Q: How does a binder hold a site where acidic side chains and exposed backbone lie among leucine, methionine and tyrosine? It has to satisfy polar groups while covering greasy ones. The target is a HAD family hydrolase from Chloroflexota, and the binder is a 73-residue minibinder.

Target sequence: MENVENIIISYDIDGTVIAGDPPGIITMNMIKRSKELGYIIGSASDRTITDQTQIWERNNIEMDFIVLKHTLPELVNKLKPRQGFHIGDTNMDEYYAKQAGLTFIDIINGDFEAFWESILSKSF

Starting binder: QKIPPDAIESIRADAKFALENPNKPGDPFPRDGRPSTYKNGDKEYEVRLEKKDGKYYLIIKDGDDEKTVELNQ

Modelled complex:
Amino acid sequence: MENVENIIISYDIDGTVIAGDPPGIITMNMIKRSKELGYIIGSASDRTITDQTQIWERNNIEMDFIVLKHTLPELVNKLKPRQGFHIGDTNMDEYYAKQAGLTFIDIINGDFEAFWESILSKSF
Amino acid sequence: QKIPPDAIESIRADAKFALENPNKPGDPFPRDGRPSTYKNGDKEYEVRLEKKDGKYYLIIKDGDDEKTVELNQ
Repeated sequence: MENVENIIISYDIDGTVIAGDPPGIITMNMIKRSKELGYIIGSASDRTITDQTQIWERNNIEMDFIVLKHTLPELVNKLKPRQGFHIGDTNMDEYYAKQAGLTFIDIINGDFEAFWESILSKSF
Repeated sequence: QKIPPDAIESIRADAKFALENPNKPGDPFPRDGRPSTYKNGDKEYEVRLEKKDGKYYLIIKDGDDEKTVELNQ
């Protein structure tokens, strides 16, 4: 139906996904679902690449990218997505999402439920 | 054991952000040069800023291992 092949979803880890410290509200099933729907998915975190990779391997998630948070602009410049989102919980997430030209989705203060419904329905 | 380069990159980026956005409450980089704790996953590092000749330097410690990085201001 709708084509999301050139749309990225970038996940912060700590404070955002269930595996983070502190844990967030995004479950591993939600992440798997976004990949099944055809989005380009990955993580952008302050954690080392090794730590991020181990989280995804343990949960059988095949990420399309695993990067340091501050390198989001370089990632977007390389991938040149039609559109993209970075989901996180801090001013740093907002800052690097903005620098990258990604829409920042604030997991704490934003309307995450509405955003997630738009992801599931491919309507944004 | 050596501080991972990825961790150094992340801490450096955070310190640069803090300096570019002064007076933000709660950032982990005291401007008076006192040490603070920076958490990266399961790992904690001691961090401090040092100002010298109008430039800031970030000092990162993990036990006896220490790295000093010049921040571009």

A: All structures and binding effects discussed here are predicted by computer, not measured in a laboratory. Each design modifies the best design so far, initially the starting binder.

Q: Could S10L, in the binder's first helix, cost it some grip?

A: Yes, the predicted grip loosens greatly. Ser10 rests against the target's Asp46 and hydrogen-bonds to its backbone. Leucine's bulkier side chain cannot make that bond, which may be why no reliable binding arrangement emerges.

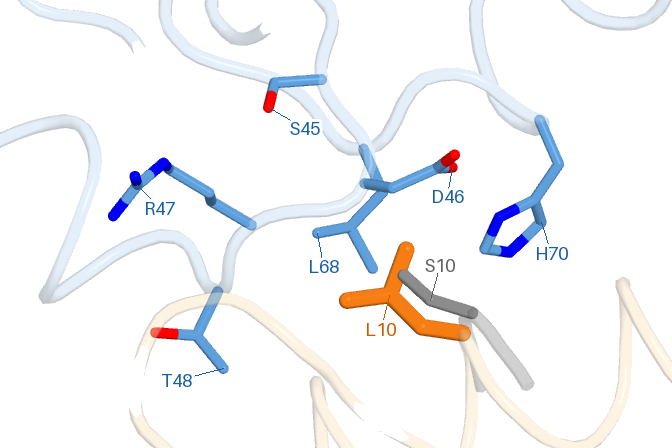
S10L, with the old side chain gray, the new one orange, and target residues including Asp46, Leu68 and His70 blue. These views use one predicted model apiece and draw its polar contacts as dashes; a bond that most other predictions lack is treated as absent in the text.

Q: How does G41R, in a binder loop, alter the interaction?

A: The modelled interaction is sharply diminished. Gly41 grazes the target's Asp14 and Arg47; with arginine, the binder's placement becomes uncertain. This loop may have little room for a side chain.

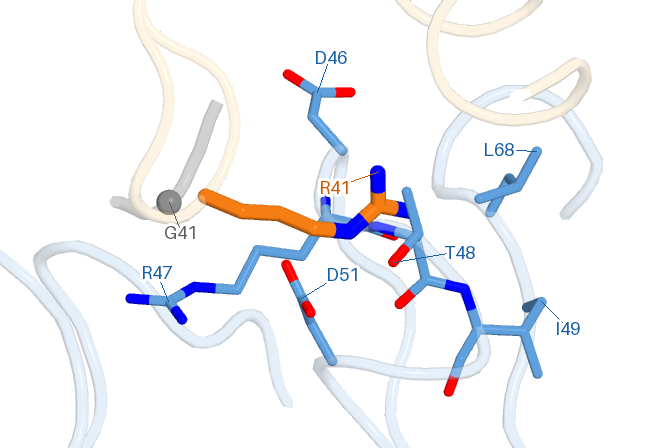
G41R laid onto the earlier pose, near target Asp46, Arg47 and Asp51.

Q: Does A7L, in the first helix, make a better or worse binder?

A: A much worse one, by prediction. Ala7 only brushes the target's Thr48, and the leucine version finds no convincing fit, perhaps through crowding.

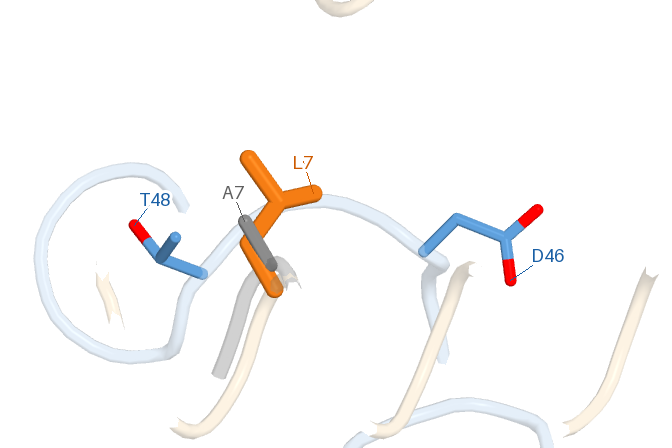
A7L laid onto the earlier pose, beside target Asp46 and Thr48.

Q: What is the impact of E9K, in the same helix?

A: Strongly negative, the predictions say. Glu9 lies against the target's Leu68. Lysine reverses the charge and leaves the docking unresolved, which that contact alone does not explain.

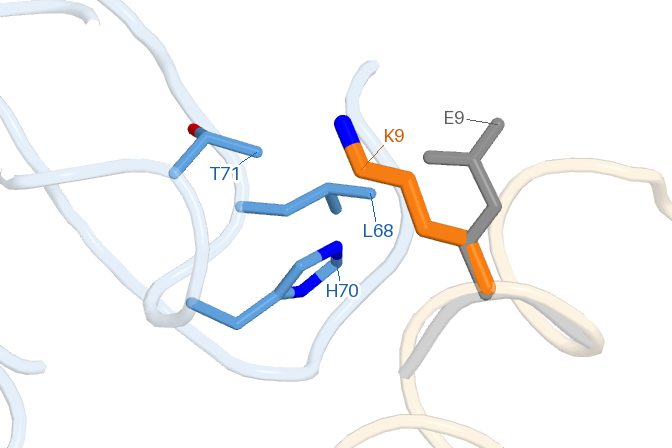
E9K laid onto the earlier pose, near target Leu68, His70 and Thr71.

Q: Does the loop substitution G26N compromise recognition of the target?

A: No, predicted recognition improves, and G26N is carried forward. Neither residue touches the target consistently, so contacts do not explain the gain.

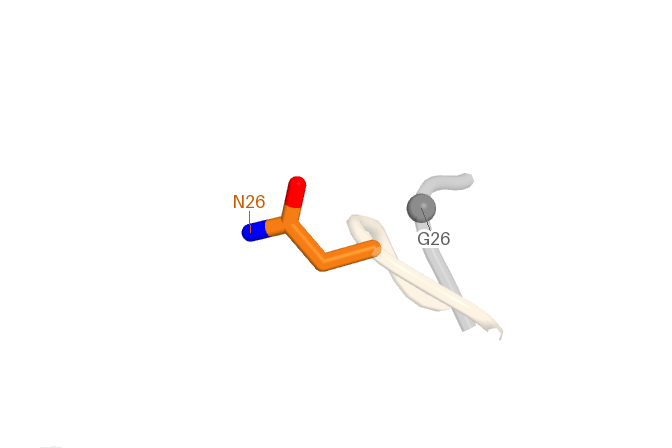
G26N, with no target residue close enough to draw.

Q: A7D, in the first helix: gain, loss or wash?

A: A large predicted loss. Alanine's light touch on target Thr48 gives way to an uncertain complex. Since greasy leucine and charged aspartate both fare badly, size may be the issue.

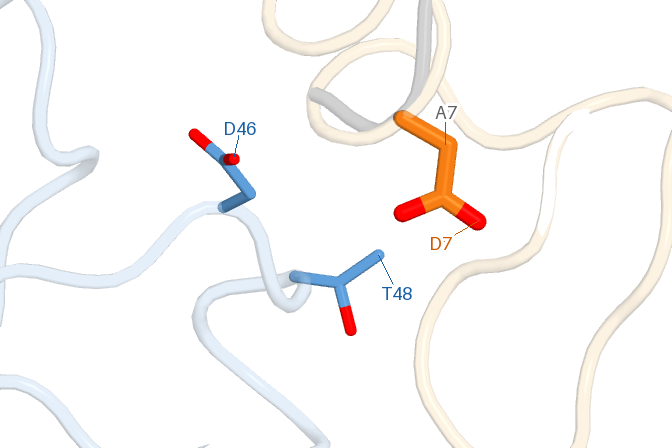
A7D laid onto the earlier pose, beside target Asp46 and Thr48.

Q: Could S10L and F17W together, both in that helix, cost some grip?

A: Yes, the computed grip loosens greatly. Ser10 bonds to target Asp46, and Phe17 covers target Asn91, Met92 and Tyr95; the double variant has no dependable placement. S10L is already damaging alone, so tryptophan's effect is unknown.

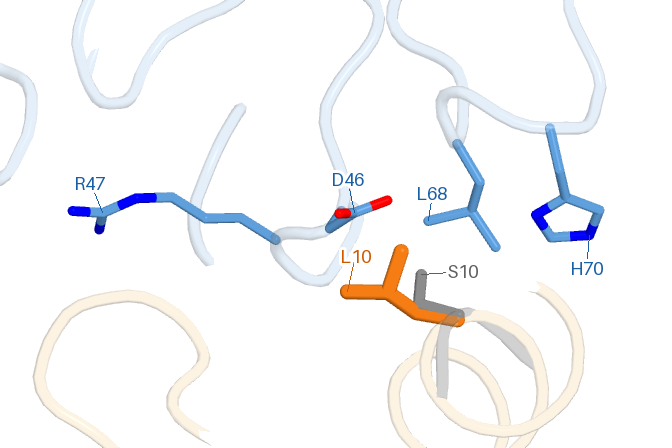
S10L from the double variant, laid onto the earlier pose near target Asp46, Arg47, Leu68 and His70.

Q: How does D6E, early in the helix, alter the interaction?

A: It is predicted to be greatly diminished. Asp6 nestles against the target's Thr48 and Leu68 and hydrogen-bonds to the backbone of its Ile49. Glutamate keeps the charge but yields no clear docking, suggesting that the bond depends on exact reach.

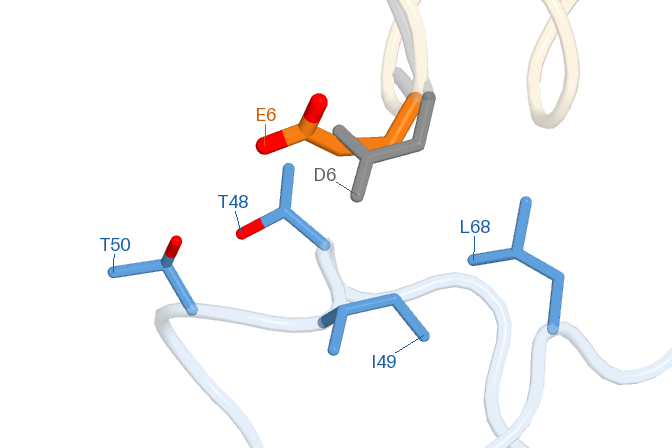
D6E laid onto the earlier pose, near target Thr48, Ile49 and Leu68.

Q: Is the binder better or worse with D14P, further along the helix?

A: Far worse, as modelled. Binder Asp14 touches target Met92 and sits near the like-charged target Asp46. Proline touches Met92 and Tyr95, but the binder sits differently. Lacking a backbone NH, proline probably disturbs the helix.

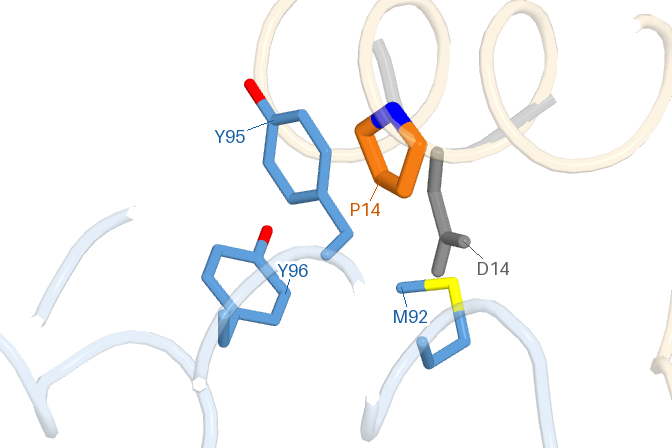
D14P, with the old binder laid onto the new pose, near target Met92, Tyr95 and Tyr96.

Q: How would you describe the impact of P4M, in the loop before the helix?

A: Negative, by prediction. Pro4 sits against the target's Thr48, which methionine only skims. The rigid ring may hold that contact better than a flexible chain.

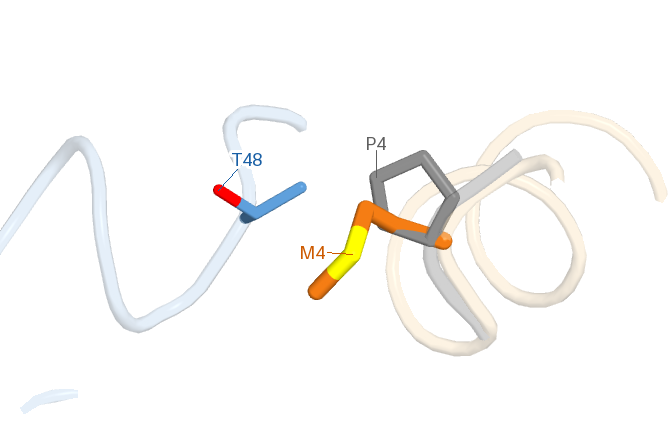
P4M beside target Thr48.

Q: Does the loop substitution P25K compromise recognition?

A: No, computed recognition improves, and P25K joins G26N. Pro25 has no lasting contact, whereas Lys25 hydrogen-bonds to the backbone of target Asp89, leans on Thr90, and bonds through its own backbone to Asn91. Binder Asn23 also gains a backbone hydrogen bond to Asn91. Replacing proline may free the loop to meet this polar patch.

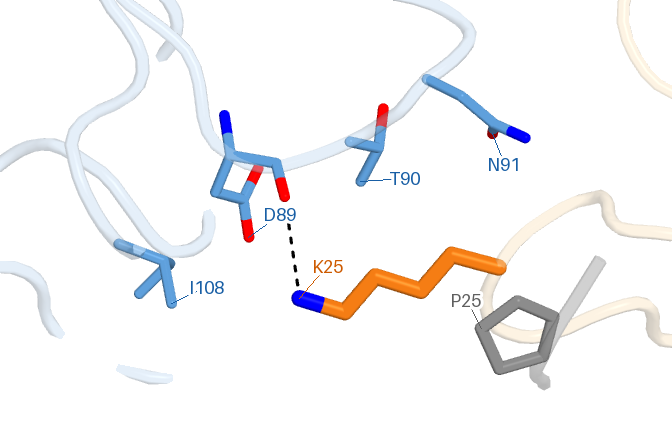
P25K, with the old binder laid onto the new pose, near target Asp89, Thr90 and Asn91.

Q: N23D, in that same loop: gain, loss or wash?

A: A predicted loss. Asp23 gives up the bond to target Asn91, and binder Lys25 lets go of target Asp89 and Thr90. A new negative charge may be unwelcome in the vicinity of Asp89.

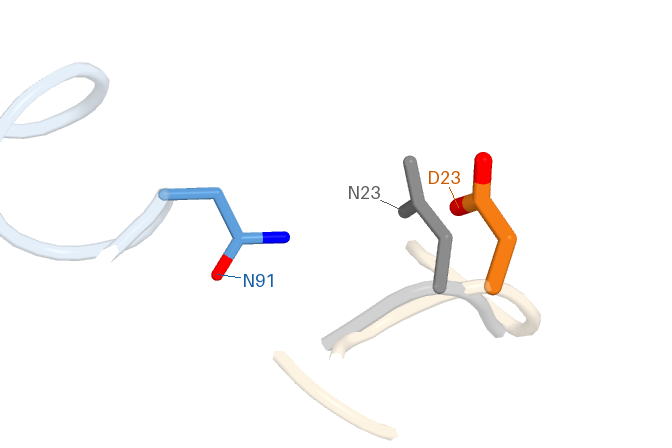
N23D beside target Asn91.

Q: Could S10T, back in the helix, cost some grip?

A: Yes, the modelled grip loosens greatly. Threonine still touches target Asp46 but loses the hydrogen bond to its backbone, and binder Lys25 loses target Asp89 and Thr90. A hydroxyl alone seems insufficient; as with leucine, extra bulk may spoil the fit.

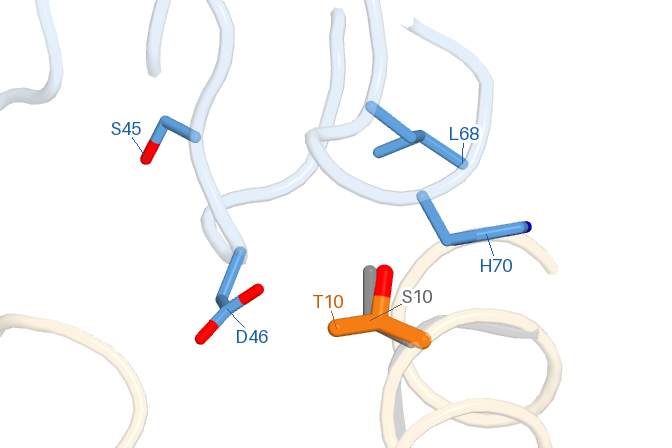
S10T near target Ser45, Asp46, Leu68 and His70.

Q: How does the helix substitution F17M alter the interaction?

A: The predicted interaction is much diminished. Methionine keeps target Met92 and Tyr95 but loses Asn91. Binder Asp14 gains a hydrogen bond to target Tyr96, yet the binder's Asn23 loses its bond to Asn91, and its Lys25 loses Asp89 and Thr90. A flat ring probably covers this patch better.

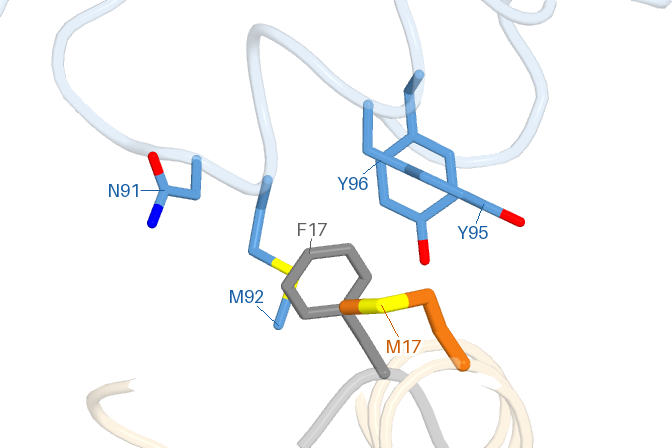
F17M near target Asn91, Met92, Tyr95 and Tyr96.

Q: Do P4T and F17Q together make a better or worse binder?

A: A far worse one is predicted, with no trustworthy placement. Polar side chains replace the rings that meet target Thr48 and the patch around Met92. Lost packing is plausible, but neither substitution can be blamed separately.

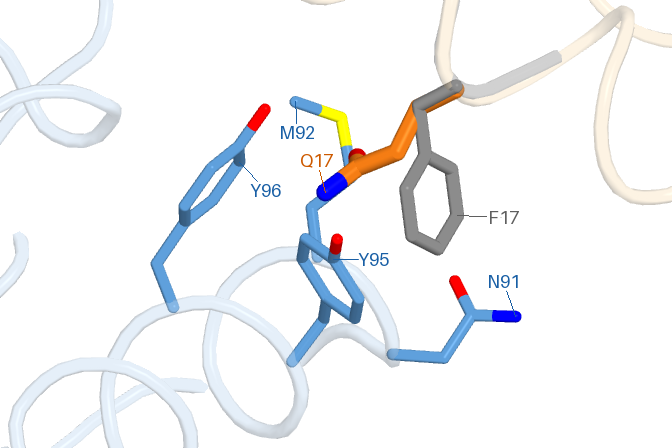
F17Q from the double variant, laid onto the earlier pose near target Asn91, Met92 and Tyr95.

Q: What is the impact of D14H in the helix together with K52R in the second strand?

A: Positive, by prediction, and both enter the best design so far. His14 keeps the contact with target Met92 and removes a negative charge near target Asp46. Neither lysine nor arginine at binder position 52 contacts the target steadily. Relief of repulsion is plausible, though neither substitution is tried alone. The gain comes despite binder Asn23 losing its bond to Asn91 and binder Lys25 losing Asp89 and Thr90.

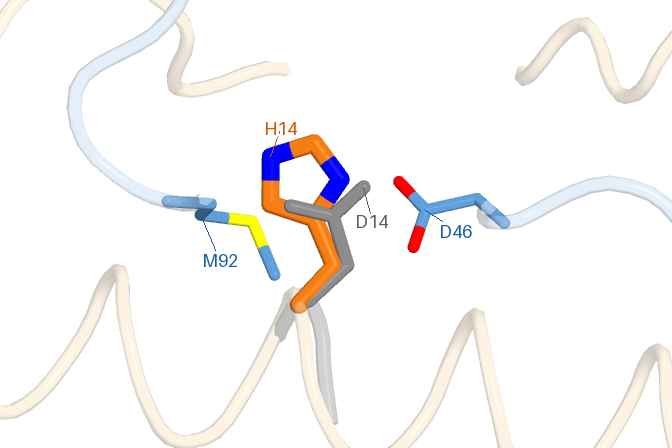
D14H near target Asp46 and Met92.

Q: Does A7R, in the helix, compromise recognition?

A: Yes, predicted recognition is badly compromised. Where alanine only brushes target Thr48, arginine presses against it and forms a salt bridge with target Asp51. Binder Asn40 also gains packing against target Asp46, and binder Asp42 no longer sits close to target Asp21. These apparently helpful changes do not explain the loss.

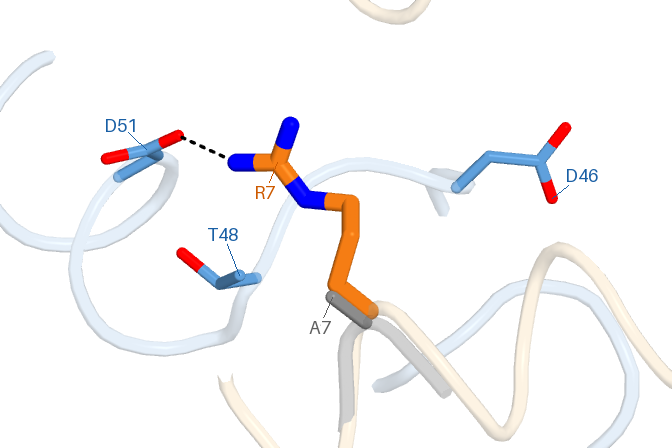
A7R near target Asp46, Thr48 and Asp51.

Q: E9F, also in the helix: gain, loss or wash?

A: A large computed loss. In the best design so far, Glu9 just grazes target Leu68 and His70, while phenylalanine settles against Leu68. Contacts give no explanation, but together with E9K this suggests that the acidic side chain matters.

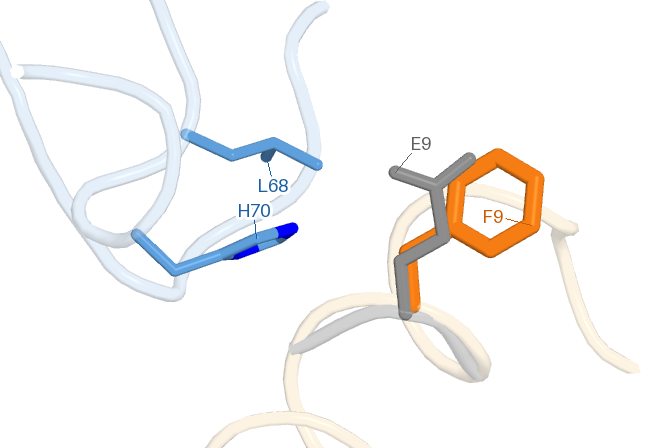
E9F near target Leu68 and His70.

Q: Could the loop substitution G41T cost some grip?

A: Yes, the predicted grip loosens. Glycine scarcely reaches target Arg47, whereas threonine lies against it and hydrogen-bonds to it. Since arginine also fares poorly here, the loop may need glycine's smallness or backbone freedom more than another contact.

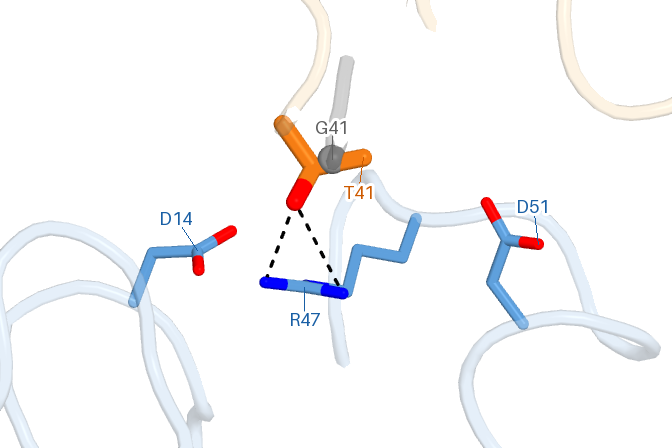
G41T near target Asp14, Arg47 and Asp51.

Q: Which design is best overall?

A: The one carrying G26N, P25K, D14H and K52R. It is predicted to bind far better than the starting binder, with a confidently modelled interface.

Final binder: QKIPPDAIESIRAHAKFALENPNKKNDPFPRDGRPSTYKNGDKEYEVRLEKRDGKYYLIIKDGDDEKTVELNQ

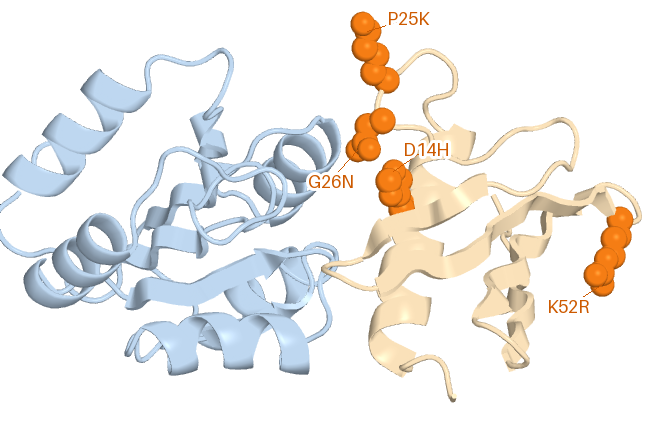
The whole final complex, with the target pale blue, the binder pale orange, and side chains that differ from the start as orange spheres.

Q: What does this target want from a binder?

A: The predictions favor a closely fitted first helix. Short polar side chains, Asp6 and Ser10, bond to the target's backbone at Ile49 and Asp46. Small Ala13 meets target His70, aromatic Phe17 covers target Asn91, Met92 and Tyr95, and His14 touches Met92 without placing an acid near Asp46.

Outside the helix, the binder's Pro4 rests on target Thr48, its Lys39 pairs with target Asp21, and its Asn40 bonds to the backbone of target Asp46. Binder Lys25 and Asn26 are also favored, although that loop's contacts come and go.

The predictions disfavor enlarging binder Asp6, Ala7, Ser10 or Gly41, swapping Glu9 for lysine or phenylalanine, giving up the rings at positions 4 and 17, and placing proline at 14 or aspartate at 23. At this site, they generally reward preserving the helix's fit over adding contacts with larger side chains.